# Mutations at the Interface of a Strand-and-Two-Helix Minibinder

The target surface in these notes combined an exposed β-strand, a patch of nonpolar side chains and loops rich in charge. It belonged to a putative restriction endonuclease domain-containing protein from the rotifer *Rotaria* sp. Silwood1. The structures and the outcomes here were all computed, and no binding was measured.

Target sequence: MADLGFFQGKRVELIEGEIIEMSPMNKPHAVAISLANNVLRKFFKEGFDVRSQLPMSFSKINEPEPDIAIVKGEIRDFIKSHPKTAELIVEVSDMTLRYDREQKASLYAKNKIKDYWILNLKDRRLEVYRRPIKDDTMFYGFGYAERLILTEEDTVSPLVKPDAEIAVADLLP

Starting binder sequence: QIKRYKLSEEELEEIQKVKEESYKFLNNFFSGKGPSDITEEELEKAERVLEDWKAALEVIVIEKKKKEQ

Co-folded model of the target and the binder:
Amino acid sequence: MADLGFFQGKRVELIEGEIIEMSPMNKPHAVAISLANNVLRKFFKEGFDVRSQLPMSFSKINEPEPDIAIVKGEIRDFIKSHPKTAELIVEVSDMTLRYDREQKASLYAKNKIKDYWILNLKDRRLEVYRRPIKDDTMFYGFGYAERLILTEEDTVSPLVKPDAEIAVADLLP
Amino acid sequence: QIKRYKLSEEELEEIQKVKEESYKFLNNFFSGKGPSDITEEELEKAERVLEDWKAALEVIVIEKKKKEQ
């Protein structure tokens, strides 16, 4: 039984053999995650598990906790182990934008996540990253070859569900 | 703020052992059960077990912070 009282509400992840400890989530950030999660659940029903702040088990040295991950399967498929991949990962970013763009993007690209979104709360934009490639200039040696910056006037469609047209404005609080 | 603590190979092996023990326990615990046979209480227990490795991380972080002083 895990008791994480020592971390005092801080968020922790295992990434490339390091423990990454982040400040506790503030209320605007938590509300934004909940809102985006609710919107995404409208589009991802049967056959998908929309996970919020739960671990992914990419490897022995990589156990990140994305703000939102969309995984093929049902919630009960992951009772015995955490998912090893996702169809879409979304990070809700306020104070961690550089980290999400540089380190998290490189991690997810290295682990072959084809569709990665940063919901940029500060600038009110959705940043969409696609097509993982090897890139020795990136923090973990991988990055994304495609980057789109979308505004509140735009829609976005997940790669795994191209018929879903999601209003960017609906993902922002 | 973001803080980083690099783990040794020995520390990573310890974490992996805890994770493997959790997987083994859950496989045995749910052996023969279908999804409809699993209660909400059992789901909560399973998630706590899957996160047992974080308790081992807590010990490691405490030890690393003491060395920084």

The binder had 69 residues: a short strand, then two helices. Its strand ran along target residues G17 to S23, with backbone hydrogen bonds at binder positions 1, 3, 5 and 7. Helix 1 faced the target loops around K60, E63 and I79 to S81. Helix 2 crossed from I79 and H82 to E65, then to F7, I19 and E21.

Each mutant below was compared with the baseline, the best design so far. A mutation is written with the old residue, its position and the new residue, so A46M means that binder residue A46 became methionine.

## A46M and E58D

This mutant changed two helix 2 residues, A46 to methionine and E58 to aspartate. Under A46M and E58D, the predicted affinity of the binder moved downward, and the baseline stayed as it was.

In the baseline, A46 only grazed target I79, and E58 lay lightly against target F7. M46 made fuller contact with I79, while D58 shifted to slight contact with target K10 and V12. Elsewhere, binder K19 gained a hydrogen bond to target S57. The contacts grew rather than shrank, so they do not explain the result.

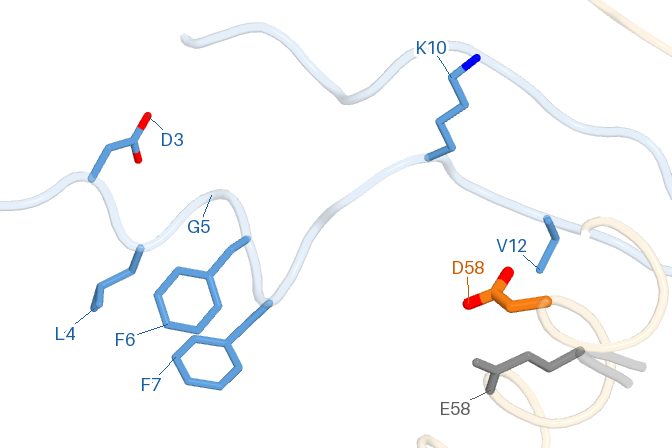
Close-up of E58D, with the old side chain gray, the new one orange and target residues, including F7, K10 and V12, blue. In every panel, a dashed line is a polar contact in that particular model; the discussion ignores those that don't recur across predictions.

## K6I and L12K

K6, at the end of the binder's strand, became isoleucine, and L12, early in helix 1, became lysine. With K6I and L12K together, the interface was predicted to become far weaker, and neither mutation was kept.

K6 had sat at the fringe of target G17 and E18, and L12 had rested against target I61. Neither new side chain could be placed reliably, so only the old contacts can be discussed. A likely reason is that L12K put a charge where a nonpolar side chain had met nonpolar I61. The share owed to K6I is unknown.

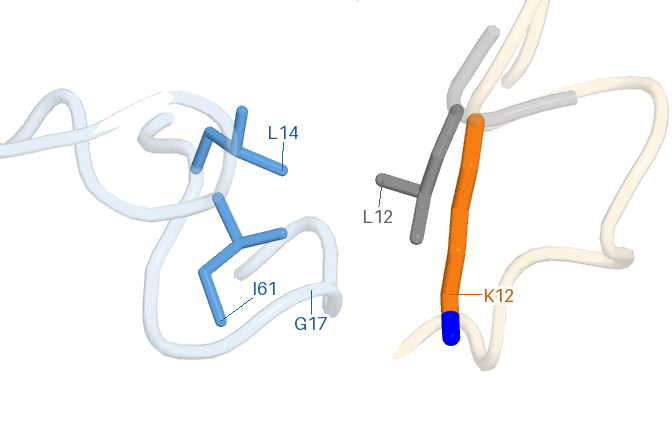
Close-up of L12K, with target residues L14, G17 and I61.

## I2Y and K19N

I2, in the strand, became tyrosine, and K19, in helix 1, became asparagine. What I2Y and K19N did to binding, by prediction, was weaken it severely; the baseline was unchanged.

I2 had nestled against target M22 and Y99, and K19 had formed a salt bridge with target E63. The model gave no trustworthy position for either replacement. Asparagine carries no charge, so loss of the salt bridge probably contributed, but the two mutations were never separated.

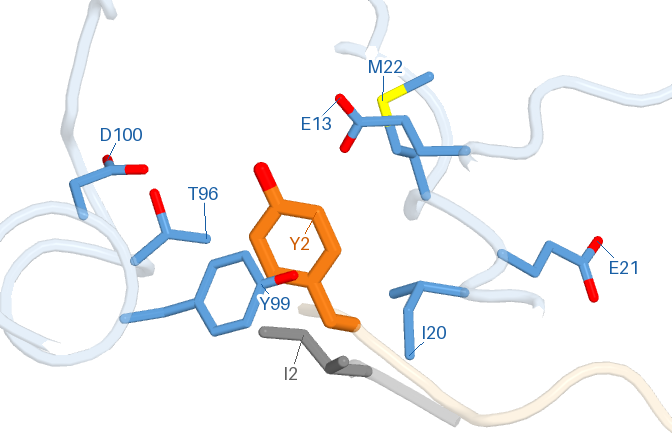
Close-up of I2Y, with target residues including M22 and Y99.

## K3N and E58A

This mutant replaced K3, in the strand, with asparagine and E58, in helix 2, with alanine. Under K3N and E58A, the binder's affinity was predicted to move downward, so the baseline carried on.

The strand pairing survived: residue 3 kept its backbone-to-backbone hydrogen bond with target E21, and N3 added another hydrogen bond to E21. At position 58, the light contact with target F7 disappeared. That small loss seems a thin explanation, and the contacts leave the cause open.

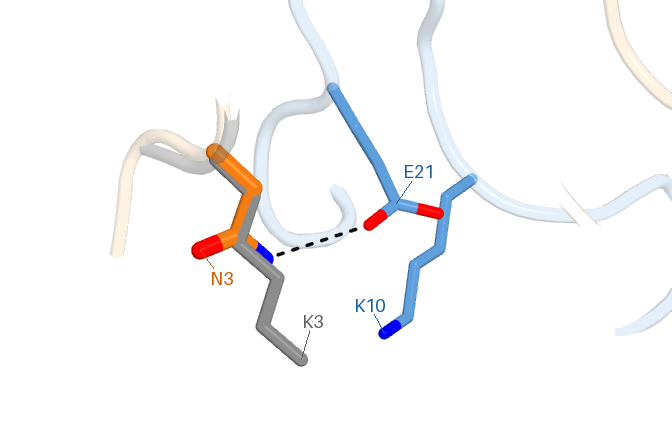
Close-up of K3N, with target residues K10 and E21.

## L50F and K65G

Both mutations fell in helix 2: L50 became phenylalanine, and K65, near the binder's end, became glycine. The interface of this mutant was expected to be weaker, and the baseline was retained.

L50 had covered target K80, S81 and H82. K65 had paired with target E21 across a salt bridge, despite having the positive charge of target K10 nearby. Neither new residue was placed with confidence. Glycine has no side chain to carry a charge, so losing the pairing with E21 is a plausible cause, though L50F may have contributed.

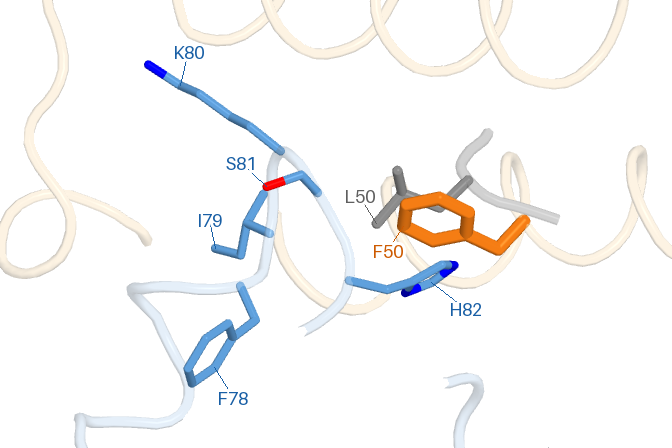
Close-up of L50F, with target residues including K80, S81 and H82.

## E47A

Here a single residue changed: E47, in the middle of helix 2, became alanine. What E47A did to binding, according to the prediction, was weaken it, and E47 remained in the baseline.

E47 had made a hydrogen bond to target H82. A47 had no lasting contact with the target, and binder P35 also lost its contact with target R76. Alanine's small nonpolar side chain cannot replace glutamate's hydrogen bond, which probably accounts for at least part of the drop.

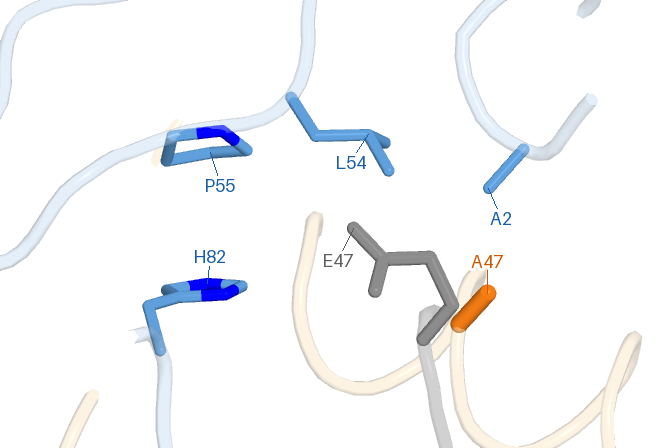
Close-up of E47A, with target residues including L54, P55 and H82.

## K54M

K54, further along helix 2, became methionine. Under K54M, the predicted affinity moved downward, and the baseline kept its lysine.

K54 had formed a salt bridge with target E65. The position of M54 was too uncertain to interpret, but methionine is uncharged and cannot form that bridge. The loss of charge pairing is therefore the likeliest reason.

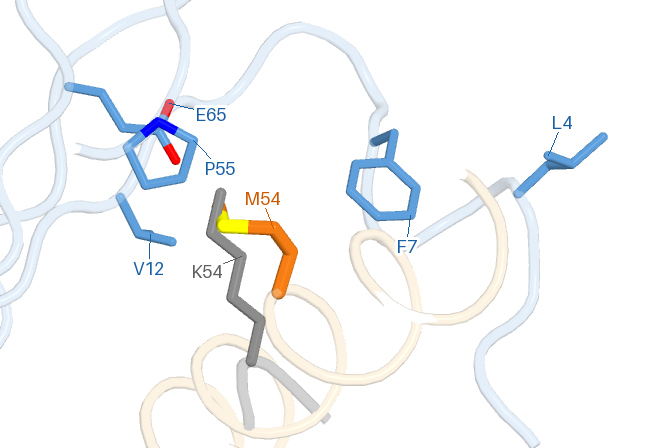
Close-up of K54M, with target residues including V12, P55 and E65.

## L43M and K65R

L43, near the start of helix 2, became methionine, while K65 became arginine. The prediction was that the interface would become weaker with L43M and K65R, and neither was carried forward.

R65 reproduced the contacts of K65: a salt bridge with target E21 and an uneasy closeness to positively charged K10. M43, by contrast, lost the steady contact that L43 had made with target I79. Binder I2 also let go of target M22, although K19 gained a hydrogen bond to target S57. The lost nonpolar contact at position 43 may be the reason, but the pair was not split.

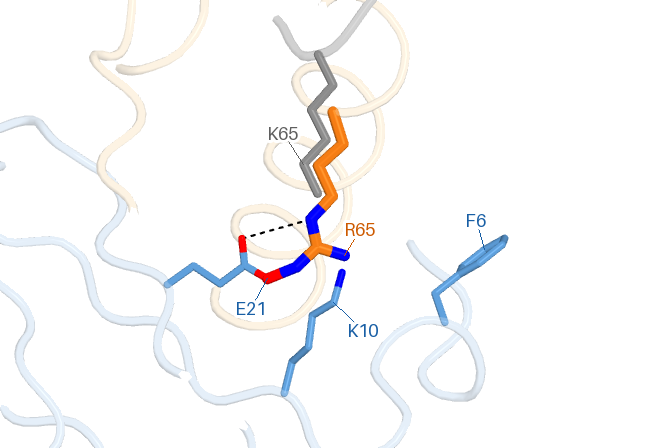
Close-up of K65R, with target residues F6, K10 and E21.

## L57M

L57, in the second half of helix 2, became methionine. What L57M did to binding, as predicted, was strengthen it. M57 entered the baseline.

L57 had touched target I19. M57 kept that contact and reached target V12 as well, and binder L7 came to rest against target G17. Methionine is nonpolar and flexible, which probably suited it to two nonpolar neighbors at once. Because this mutation was made alone, the predicted gain belongs to it.

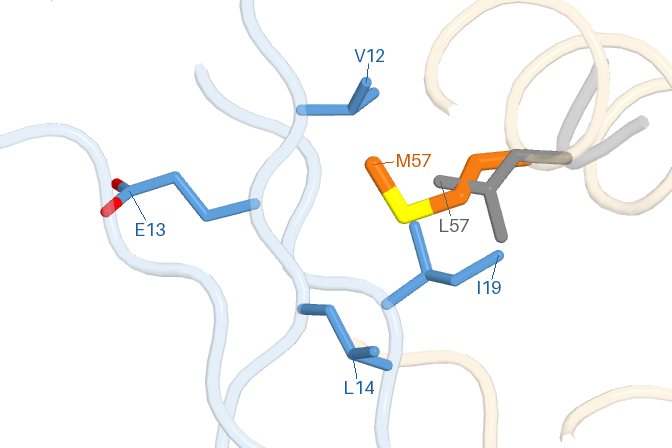
Close-up of L57M, with target residues V12, E13, L14 and I19.

## K3Q and L26N

K3, in the strand, became glutamine, and L26, in helix 1, became asparagine. Under K3Q and L26N, the affinity was predicted to move upward, and both mutations joined the baseline.

Q3 preserved the backbone pairing with target E21. L26 had lain against target K80; the side chain of N26 instead formed a hydrogen bond to the backbone of target I79. Other contacts went both ways: K54 and E58 gained contact with target V12, while L7 lost its backbone hydrogen bond with G17. The new bond from asparagine's polar side chain may have helped, but the gain belongs to the pair.

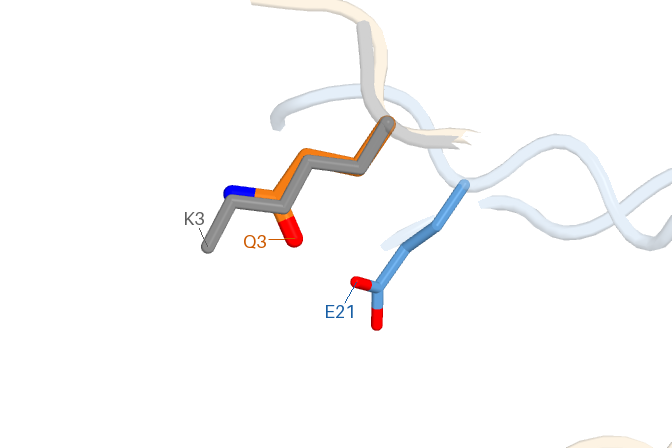
Close-up of K3Q, with target residue E21.

## A46S

A46, now in firmer contact with target I79, became serine. The interface was predicted to become weaker with A46S, and alanine stayed in the baseline.

The side chain of S46 made a hydrogen bond to the backbone of I79, and L7 regained its backbone bond with G17. Against that, binder R4 lost contact with target F139, and K19 lost some contact with E63. This balance does not clearly explain the result. An extra hydrogen bond was evidently no guarantee of a better prediction.

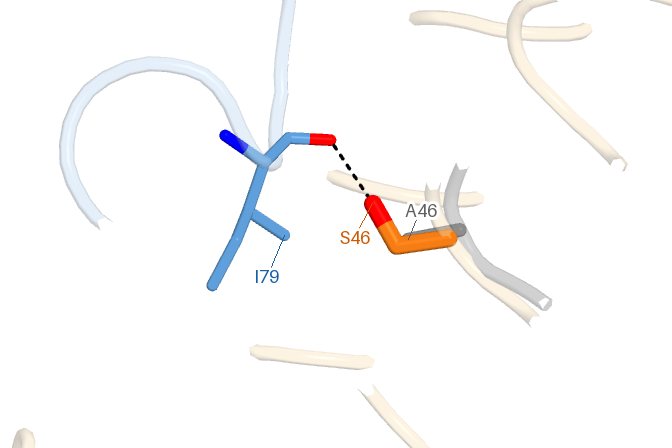
Close-up of A46S, with target residue I79.

## E51K and E58R

Two helix 2 glutamates became positively charged: E51 turned into lysine and E58 into arginine. What E51K and E58R did to binding was, by prediction, weaken it, so both glutamates stayed.

E51 had touched target P55 while sitting near E65, another negative charge. K51 only skimmed target Q53 and L54. R58 kept the contact with V12 and added a hydrogen bond to the backbone of K10. Meanwhile E47 lost both its hydrogen bond to H82 and its contact with L54. The loss of the H82 bond may have mattered, as E47A had also been predicted to weaken binding.

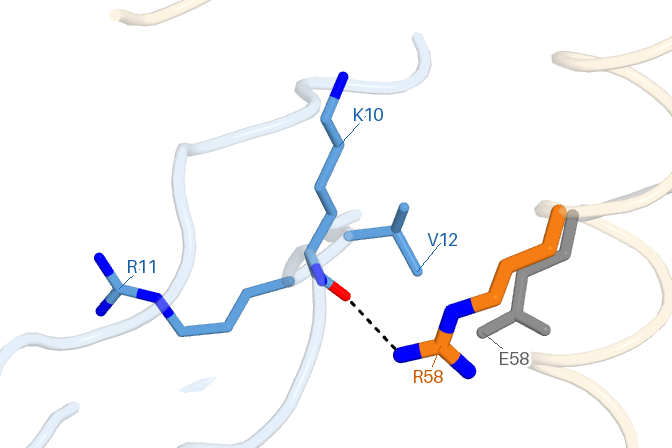
Close-up of E58R, with target residues K10, R11 and V12.

## K6P

K6, in the strand, became proline. Under K6P, the predicted affinity hardly moved, and the baseline kept lysine.

Both K6 and P6 lay against target E18. L7 regained its backbone hydrogen bond with G17, while I38 lost one to R76. These opposing changes may have roughly cancelled.

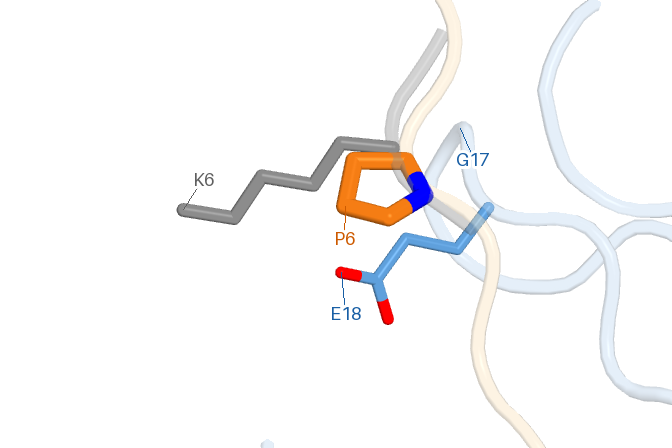
Close-up of K6P, with target residues G17 and E18.

## Y23E and I38V

Y23, in helix 1, became glutamate, and I38, in the loop between the helices, became valine. With Y23E and I38V, the interface was predicted to become stronger, and both mutations entered the baseline.

E23 stayed against target S81, as Y23 had. V38 kept its contact with I79, although the backbone hydrogen bond from position 38 to R76 was gone. Elsewhere, L7 regained its bond with G17 and K19 gained one to S57, while K54 and E58 lost contact with V12. The contacts do not show which mutation helped.

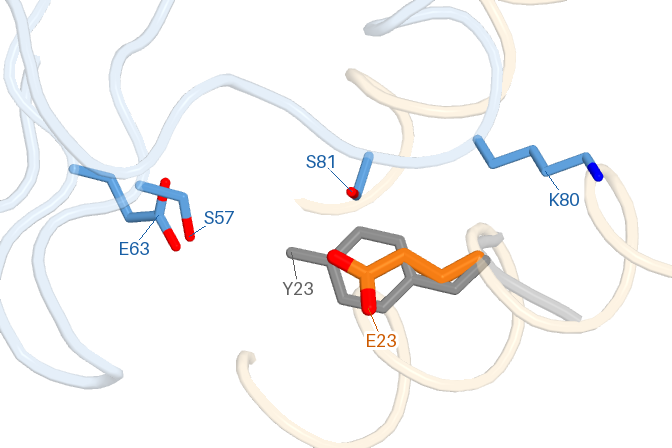
Close-up of Y23E, with target residues S57, E63, K80 and S81.

## Q16V and P35A

Q16, in helix 1, became valine, and P35, in the loop between the helices, became alanine. What Q16V and P35A did to binding, in the model, was weaken it, and the baseline did not change.

V16 still touched target K60, and A35 still touched R76, but the backbone hydrogen bond from position 35 to R76 was lost. So were L7's bond with G17 and E47's contacts with L54 and H82. A new salt bridge between binder E20 and K60 did not make up the difference. The lost hydrogen bonds are a reasonable but unproven cause.

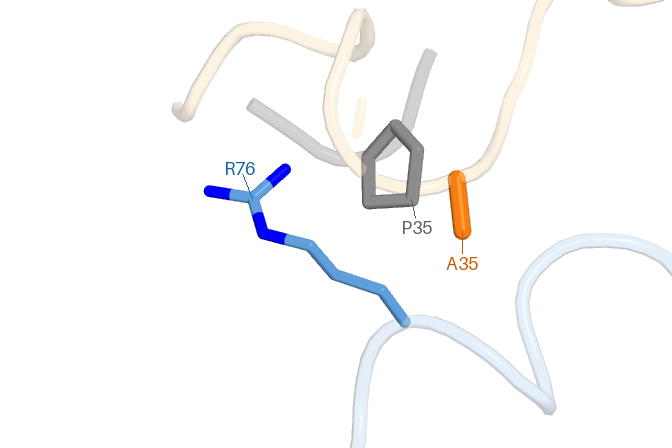
Close-up of P35A, with target residue R76.

## K6P and Q16V

This mutant combined proline at position 6 with valine at position 16. Under K6P and Q16V, the affinity was predicted to move downward, and neither mutation was adopted.

V16 again kept contact with K60, and P6 stayed near E18. However, binder R4 lost its salt bridge with E18, and L7 lost its backbone bond with G17. Since K6P alone had changed little in an earlier baseline, suspicion falls on Q16V. Valine cannot offer the polar side chain that glutamine presents to charged K60.

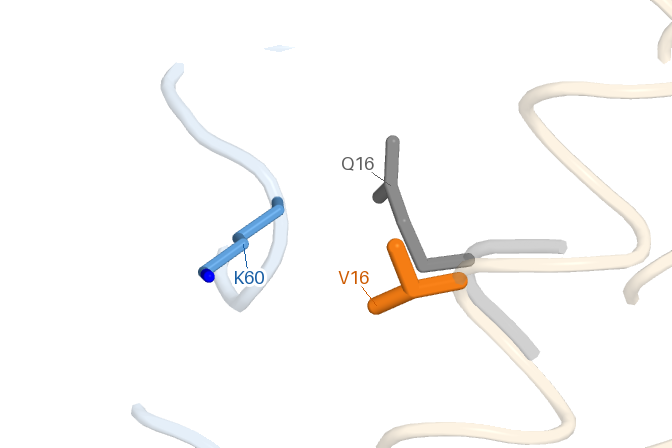
Close-up of Q16V, with target residue K60.

## Y5F and E42Q

Y5, in the strand, became phenylalanine, and E42, near the start of helix 2, became glutamine. The interface was predicted to become neither clearly stronger nor clearly weaker, and the baseline stood.

F5 kept the backbone pairing with target I19 but lost the hydrogen bond to E21, as expected without tyrosine's hydroxyl group. Side-chain contact with I19 and E21 faded too. Position 42 had no steady target contact before or after. Why the losses at position 5 cost so little is not clear from the contacts.

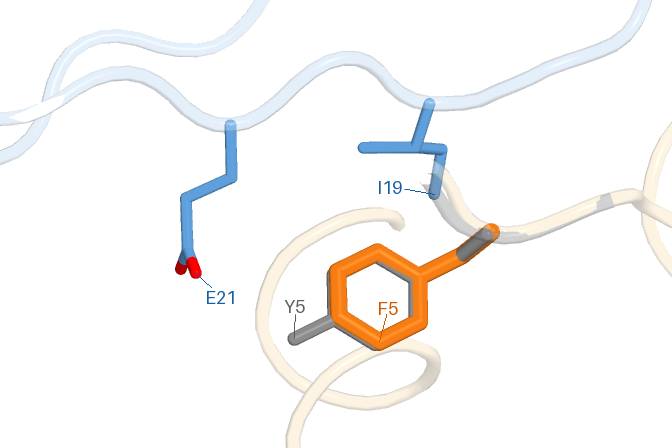
Close-up of Y5F, with target residues I19 and E21.

## The best design

The best design carried K3Q, Y23E, L26N, I38V and L57M, and was predicted to bind far better than the starting binder.

Best binder sequence: QIQRYKLSEEELEEIQKVKEESEKFNNNFFSGKGPSDVTEEELEKAERVLEDWKAAMEVIVIEKKKKEQ

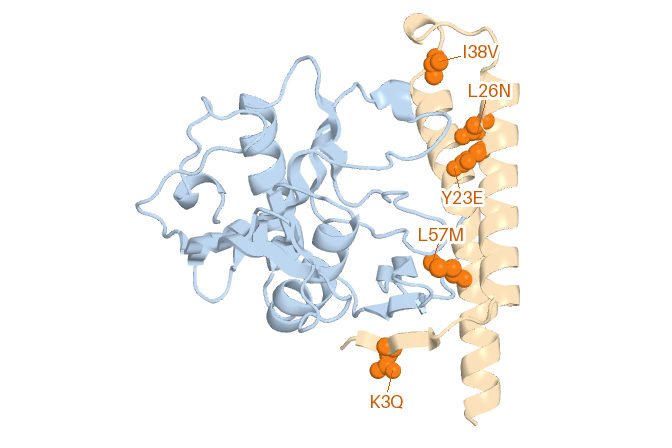
The whole final complex, with the target pale blue, the binder pale orange and the side chains that differ from the start shown as orange spheres.

## What this target wants from a binder

The predictions favored a strand that pairs with target residues G17 to S23. Position 3 kept that pairing with lysine, asparagine or glutamine, though only glutamine appeared in an improved mutant, alongside L26N. Isoleucine at position 2 suited M22 and Y99 in the model, and tyrosine there fell in a severely weakened pair.

Nonpolar side chains were favored where the target was nonpolar: leucine at position 12 near I61, leucine at 43 near I79, and methionine at 57 between V12 and I19. Only the last was tested alone. Near I79, asparagine at 26 and valine at 38 each came in with a partner, so their separate worth is uncertain.

Charge and polarity mattered around the loops. The clearest cases were glutamate at position 47, facing H82, and lysine at 54, facing E65, since each was weakened by a single mutation. Lysine at 19 for E63, a positive charge at 65 for E21 and glutamine at 16 for K60 were also favored, with less certainty. Glutamate was the best choice seen at 58, where aspartate, alanine and arginine all appeared in weakened mutants, always with a partner.

The predictions advise against placing lysine near I61, removing the charges that face E65 and H82, or replacing alanine 46, even when the change adds a contact. A new hydrogen bond deserves credit only when the whole interface is predicted to gain.